# Fitting a nanobody to a HAD hydrolase-like protein

An arginine projects from a helix of the target, a HAD hydrolase-like protein from a Deltaproteobacteria bacterium. Beside it lie a histidine and the edge of a strand, where a nanobody rests its CDR3 loop.

Target sequence: MSRFTAIFFDLDGTLIDPGEGIANTIQFVLDSLDVAYPFDGSVWWYVGPPLSEIFGRVLPLDSGAEPIERAVSLYIERFATHGALKSVVYQGITEVLVELRVSARLFLVTAKNTAVAEQILTAHMLRHHFDGVIGTERDSRFANKADAVHFILKQANLNPETTAIVGDRMHDMTAGKSNGIFTVGVTYGYGTKRELISAGADRICKTPRELLQFLRKEVAVEPPCESLRCTRR

Starting nanobody: QVQLAETGGGLVQPGGARTLSCAASESISRFSKNGWYRQAPGKPRELVAEINKAGRTKYGDSLKGRFTISRDNAANTVNLQMNNLAPEDTALYYCNASIRIGQLSMFYWGQGTQVTVSS

Structure prediction before any mutation:
């Protein structure tokens, strides 16, 4: 029997790499505003910081608050319609989801808005693997992932003893620990191994293949054995 | 929990038409989105059609406008009209529904109905 009957996944840095979508959206905004900044989308500095910080760095030094606010507004509109669709599924993740859904219920817990997360999953033909998708929003009662995980555990009547959470950041590990579920940190995303270990990850996986091999590991069933010909599953 | 049941599958001749129907244990007005998916042996499950509360539809690229999804509120069903069927349309067809519970979006599935197009 499978060790896990339910698995929570983060989106950014775990299932998809958002970097191309972000870079393309920044370039679109720069082009739209006729800004001649030599943006290099192959350098990752723009993944993580707030949009106002990103545009404060790329717009002319004497730009006031209004040009930055305009850039942020253009970014948000463009990302929702184009950039989100430029996300790239990490190699091997589709196989992970296909294989695990055979024996486990899959859930997405993300810092993104639920509607945006569903749009991204649908664009990559991944939405149907998930029984549930929940986003955390700044003004919602699910401001952190721990509360969102708790809500799903109750709504879907999941057994914490056979539930895992997979993510690339400390907040994923914290959400799992506070709910008493198994925590798997992945290092192929944006978080560091040190960050994941410090947050108490129970397991570290370096690749989607390693993640699949670990998560589909079966727990031995303890059969009553009455004969010399007992076989193991 | 939401239960979905598909009907209308079976054997059909090439070029034929067929309507699949998905009955729900709850009012379909509760669903934020309804859809039909299909899965042929050895192939991944793929979107056939979906329809949201506002009546907006989306179709899989491979279907070339031959399929139409609709909601029938009086019958409490979500229907898929399939026209000009070909052997490559042979698959197990699943209906699904999504419900929002606060910020949580849940997917529910039927057991599927087989459509087989003879060659």

All structures here are computed, and each substitution's effect is inferred from a predicted interface rather than measured. Numbering runs sequentially along each chain. Each variant is built from and compared with the best design so far, called the reference.

## CDR3 along the strand edge

Initially, binder Ser105 and Phe107 pair backbones with target Val133 and Asp131, and Ser105 also hydrogen-bonds to target Glu118 and Arg127. Binder Leu104 lies in a largely nonpolar patch formed by target Gly132, Ile134, Phe151, Ile152 and Gln155.

Problem: True or false: glutamate in place of Arg100 and methionine in place of Phe107 weaken the nanobody's predicted binding.

Solution: False; it barely shifts, and the reference stays. Position 100 loses target Thr114. Methionine gives up target His128 but keeps the packing against Arg127 and the backbone bond to Asp131, suggesting that an aromatic ring is optional here.

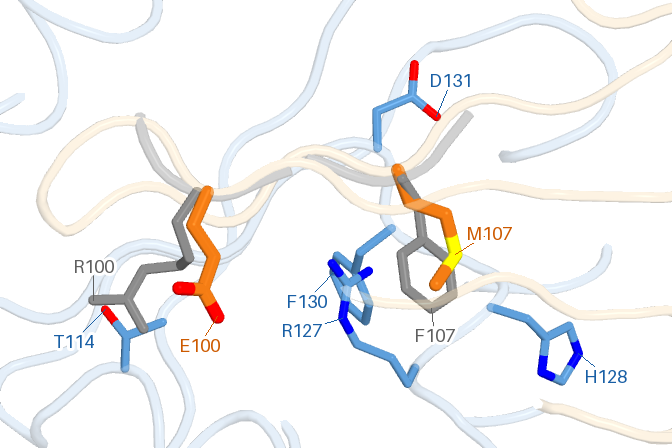
Methionine in place of Phe107 and glutamate in place of Arg100, with old side chains gray, new ones orange and target residues, including Thr114 and Arg127, blue. Throughout, dashed lines are the polar contacts of just the one model drawn; some don't hold up in repeat predictions, and the text doesn't count them.

Problem: Assuming a variant were built with glycine in place of Ile101, leucine in place of Gln103, alanine in place of Leu104 and tyrosine in place of Phe107, would it beat the reference?

Solution: Probably not; it is predicted to fall far short. No reliable binding position emerges. Binder Ile101 and Leu104 both covered target Phe151 and Gln155, so shrinking them may remove useful packing.

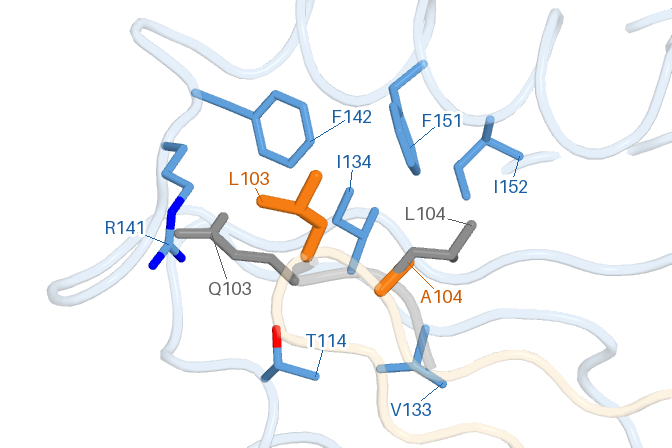
Leucine in place of Gln103 and alanine in place of Leu104, near target Thr114, Ile134 and Phe151.

Problem: Would tryptophan in place of Leu104 and glycine in place of Ser105 help or hurt the interaction?

Solution: Hurt, badly, in the prediction, which cannot place the nanobody with confidence. Tryptophan may be too bulky for leucine's patch, while glycine lacks the hydroxyl that reached target Glu118 and Arg127.

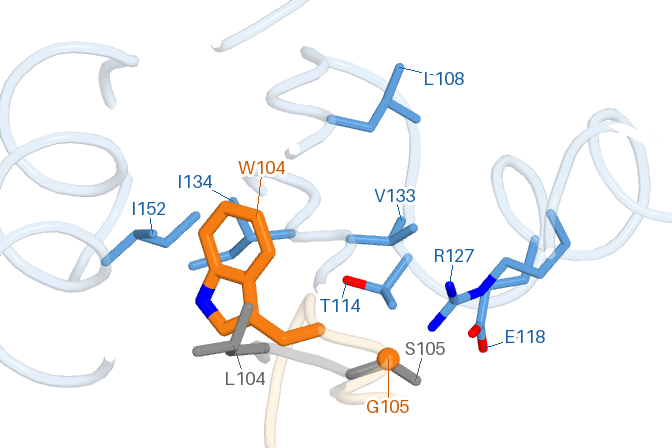
Tryptophan in place of Leu104 and glycine in place of Ser105, overlaid on the reference pose near target Glu118, Arg127 and Ile134.

Problem: True or false: isoleucine in place of both Arg100 and Leu104, leucine in place of Ile101 and glycine in place of Phe107 weaken predicted binding.

Solution: True, greatly, and the docking becomes uncertain. Glycine has no side chain to lay against target Arg127 and His128, and isoleucine's early branch may suit position 104 poorly.

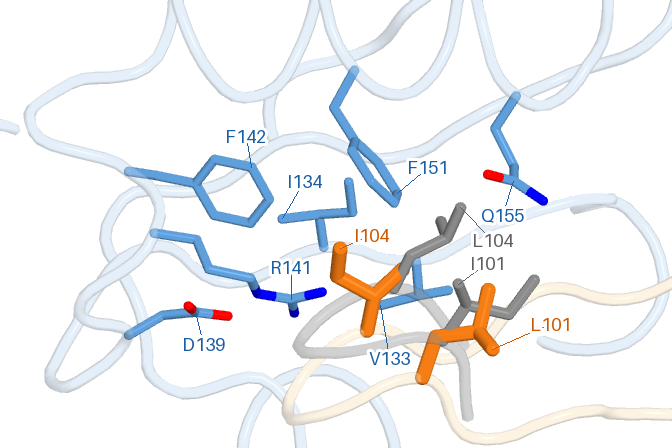
Isoleucine in place of Leu104 and leucine in place of Ile101, near target Ile134, Phe151 and Gln155.

## The helix face and the rim

Problem: Assuming a variant were built with isoleucine in place of Ser98 and leucine in place of Phe107, would it beat the reference?

Solution: Most likely, yes; predicted binding improves, and this becomes the reference. Serine had no lasting contact, whereas isoleucine grazes target Arg127. Leucine leaves that arginine, keeps target His128 and the backbone bond to Asp131, and adds packing against Asp131. The pair may fit this face more comfortably, even though binder Ile101 loses target Phe151.

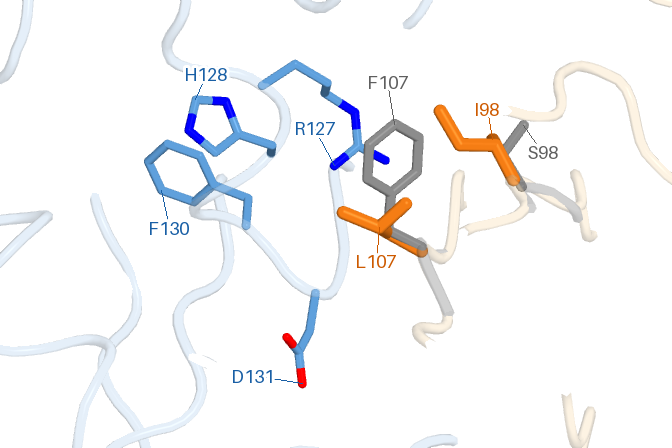
Leucine in place of Phe107 and isoleucine in place of Ser98, near target Arg127, His128 and Asp131.

Problem: Would glutamate in place of Ser32, threonine in place of both Asn52 and Lys58, and leucine in place of Arg100 help or hurt?

Solution: Help, by prediction, and all four pass into the new reference. None of the new residues holds a contact, and the binder gives up Arg100's packing against target Thr114 and Lys58's brush with target Thr122. However, binder Ile98 now settles against target Arg127, and binder Ser105 against target Val133. Reduced positive charge might suit this arginine-bearing site, but no single substitution can take the credit.

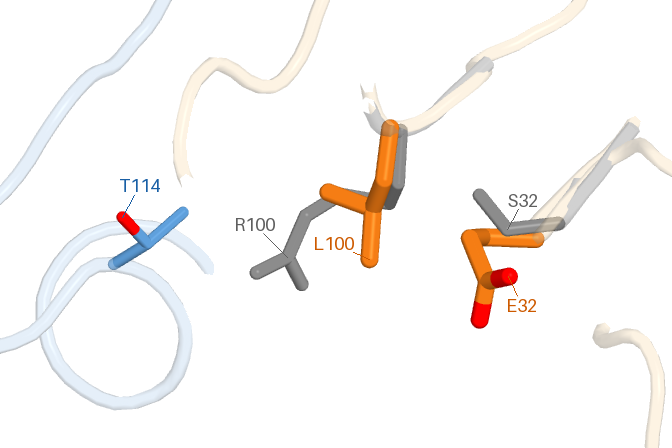
Leucine in place of Arg100 and glutamate in place of Ser32, with target Thr114.

## The CDR3 tip and neighbouring loops

Problem: True or false: lysine in place of Gln103, alanine in place of Leu104, asparagine in place of Ser105 and phenylalanine in place of Leu107 weaken predicted binding.

Solution: True, by a wide margin, leaving no trustworthy pose. Phenylalanine served at 107 in the starting design, so suspicion falls on the others, including an alanine that probably underfills the nonpolar patch.

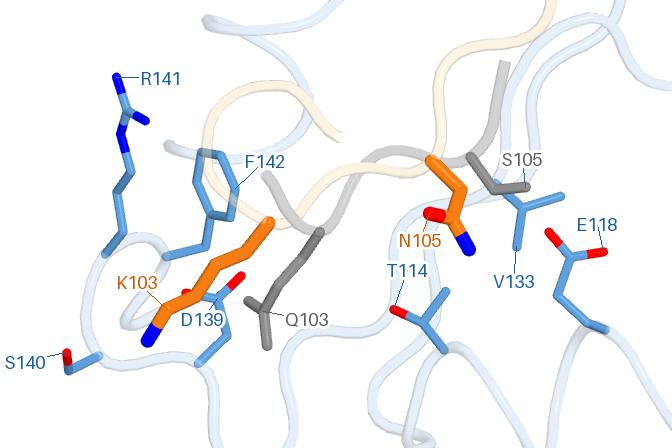
Lysine in place of Gln103 and asparagine in place of Ser105, near target Thr114, Glu118 and Val133.

Problem: Assuming a variant carried leucine in place of Lys33, threonine in place of Ile98, tyrosine in place of Ile101 and arginine in place of Leu104, would it beat the reference?

Solution: Probably not; expected binding is much weaker, and its placement is unresolved. Burying arginine's charge among target Ile134, Phe151 and Ile152 is likely costly, and threonine offers target Arg127 less nonpolar surface than isoleucine did.

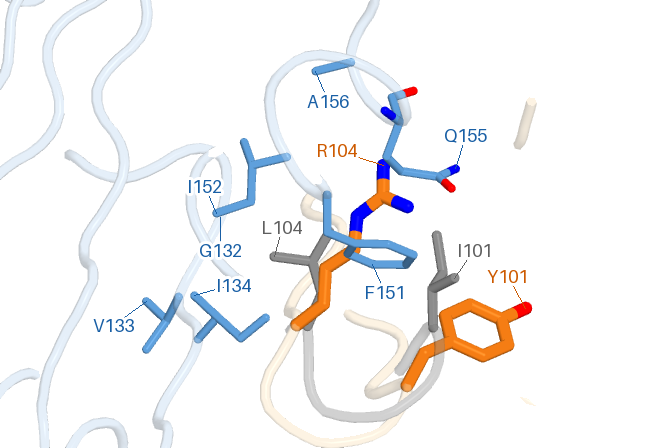
Arginine in place of Leu104 and tyrosine in place of Ile101, overlaid on the reference pose near target Ile134, Phe151 and Gln155.

Problem: Would asparagine in place of Ile98, methionine in place of Gln103, proline in place of Leu104 and serine in place of Leu107 help or hurt?

Solution: Hurt, severely, according to the model, which finds no convincing arrangement. Proline may distort the backbone beside the strand pairing, while two nonpolar side chains facing target Arg127 and His128 turn polar.

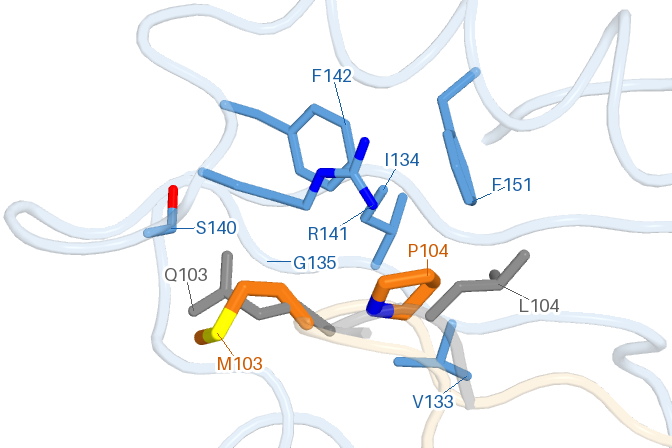
Methionine in place of Gln103 and proline in place of Leu104, near target Val133, Ile134 and Phe151.

Problem: True or false: serine in place of both Arg30 and Arg56, glycine in place of Ala54 and lysine in place of Ile99 weaken predicted binding.

Solution: False; it hardly moves, so the reference stands. These positions span all three CDRs but do not steadily engage the target before or after, which probably explains their tolerance.

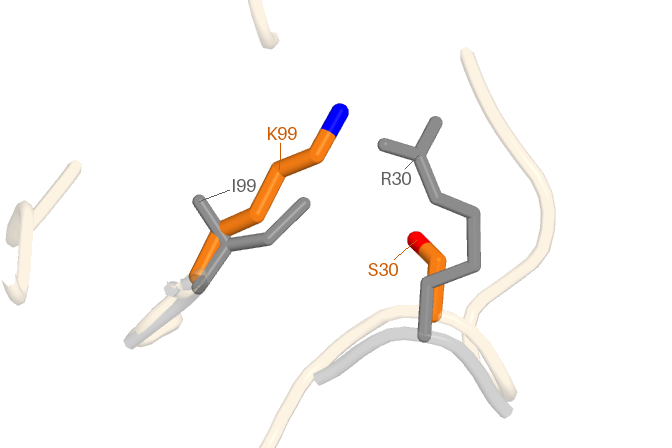
Serine in place of Arg30 and lysine in place of Ile99, with no target residue near enough to draw.

## The paired strand and its flanks

Problem: Assuming a variant were built with aspartate in place of Ser105 and isoleucine in place of Leu107, would it beat the reference?

Solution: Probably not; predicted binding drops sharply, with no dependable pose. Aspartate would bring a negative charge where serine bonded to target Glu118, so repulsion is plausible. Isoleucine may also fit less well against target His128.

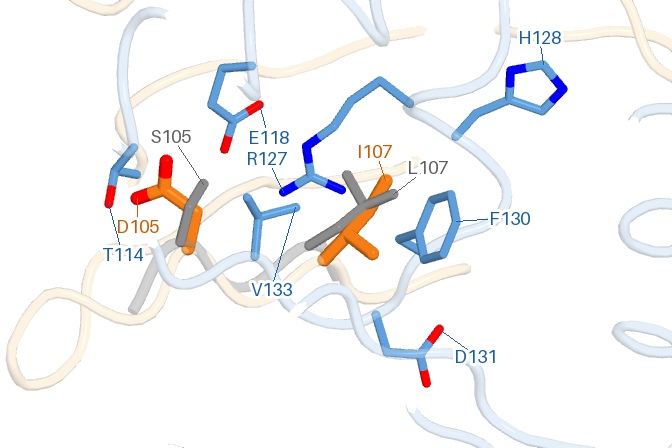
Aspartate in place of Ser105 and isoleucine in place of Leu107, near target Glu118, Arg127 and His128.

Problem: Would tryptophan in place of Gln103 and asparagine in place of Ser105 help or hurt?

Solution: Hurt; computed binding weakens. Position 103 trades its backbone bond to target Thr114 for packing against target Ile134, Arg141 and Phe142, while binder Leu104 shifts from target Ile134 to Val133. Asparagine keeps the backbone bonds and the bond to target Glu118, but loses the side-chain bond to Arg127. The added packing apparently fails to repay these losses.

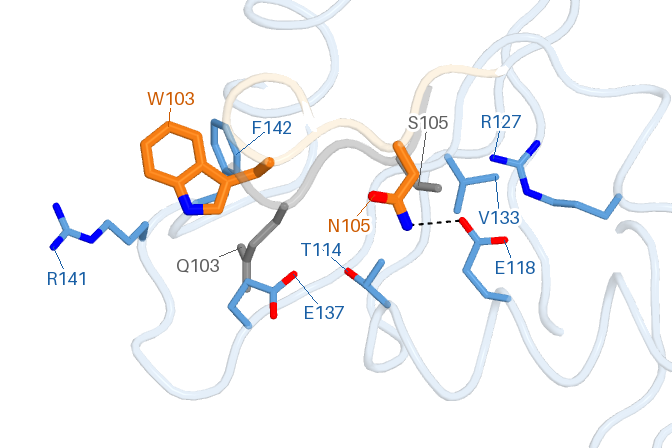
Asparagine in place of Ser105 and tryptophan in place of Gln103, near target Glu118, Arg141 and Phe142.

Problem: True or false: arginine in place of both Gln103 and Leu107 weakens predicted binding.

Solution: True, heavily. Binder Arg103 adds packing against target Ile134, Thr136 and Glu137 and a bond to the Gly135 backbone. Binder Arg107, however, loses target His128 and sits near target Arg127, which in turn loses binder Ile98. Repulsion between the neighbouring positive charges may outweigh the gains.

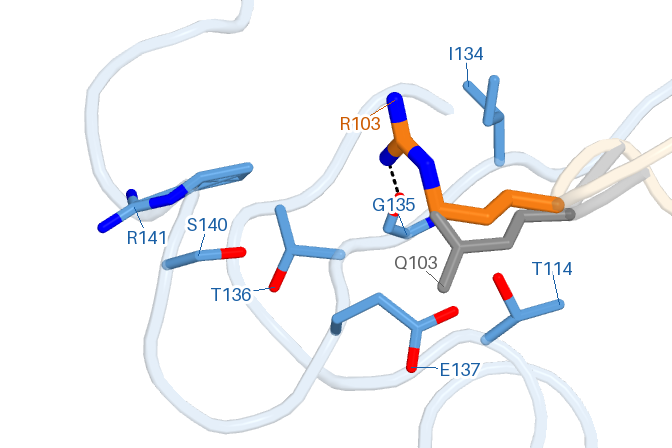
Arginine in place of Gln103, near target Ile134, Gly135 and Glu137.

Problem: Assuming a variant carried arginine in place of Leu104 and valine in place of Leu107, would it beat the reference?

Solution: Probably not; it trails far behind in predicted binding and lacks a credible pose. Arginine again seems ill-suited to the nonpolar patch, and valine may be too short to reach target His128.

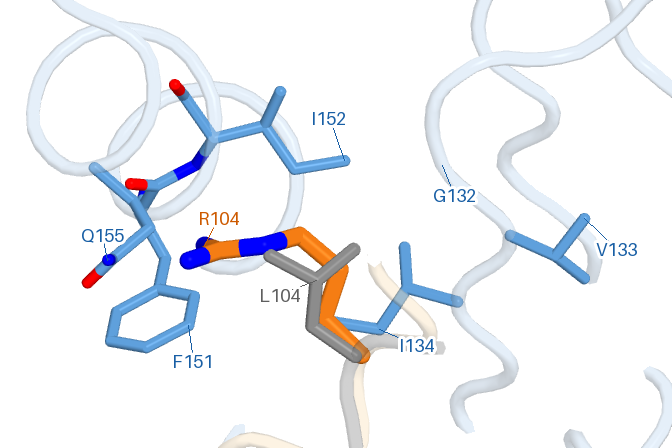
Arginine in place of Leu104, overlaid on the reference pose near target Ile134, Phe151 and Ile152.

## The whole interface

The best design carries Glu32, Thr52, Thr58, Ile98, Leu100 and Leu107. Its interface is confidently modelled, and its predicted binding far exceeds the starting nanobody's.

Final nanobody: QVQLAETGGGLVQPGGARTLSCAASESISRFEKNGWYRQAPGKPRELVAEITKAGRTTYGDSLKGRFTISRDNAANTVNLQMNNLAPEDTALYYCNAIILIGQLSMLYWGQGTQVTVSS

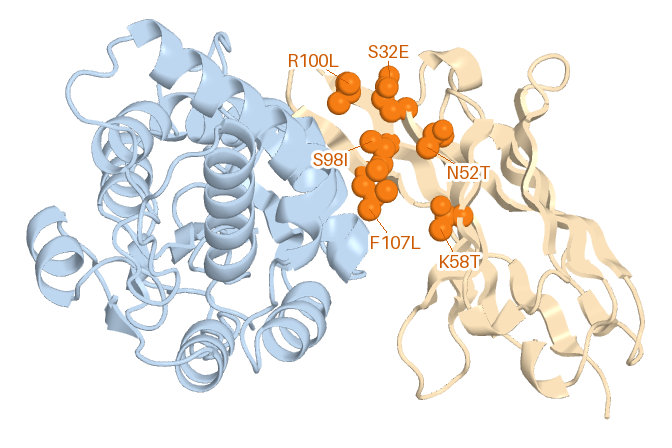
The final complex, with the target pale blue, the binder pale orange and side chains that differ from the start as orange spheres.

The predictions favor a CDR3 that pairs backbones with target Val133 and Asp131. They favor leucine at binder position 104 for the nonpolar patch, and small, neutral serine at 105 between target Glu118 and Arg127. Every variant altering either fares worse, though neither is changed alone. Nonpolar Ile98 and Leu107 on the binder together suit target Arg127 and His128, with framework Tyr37 and Trp109 also resting against that histidine.

The binder's rim tolerates more change. The likely things to avoid are charge or altered shape at 104, an acid at 105, and a positive charge or very small side chain at 107.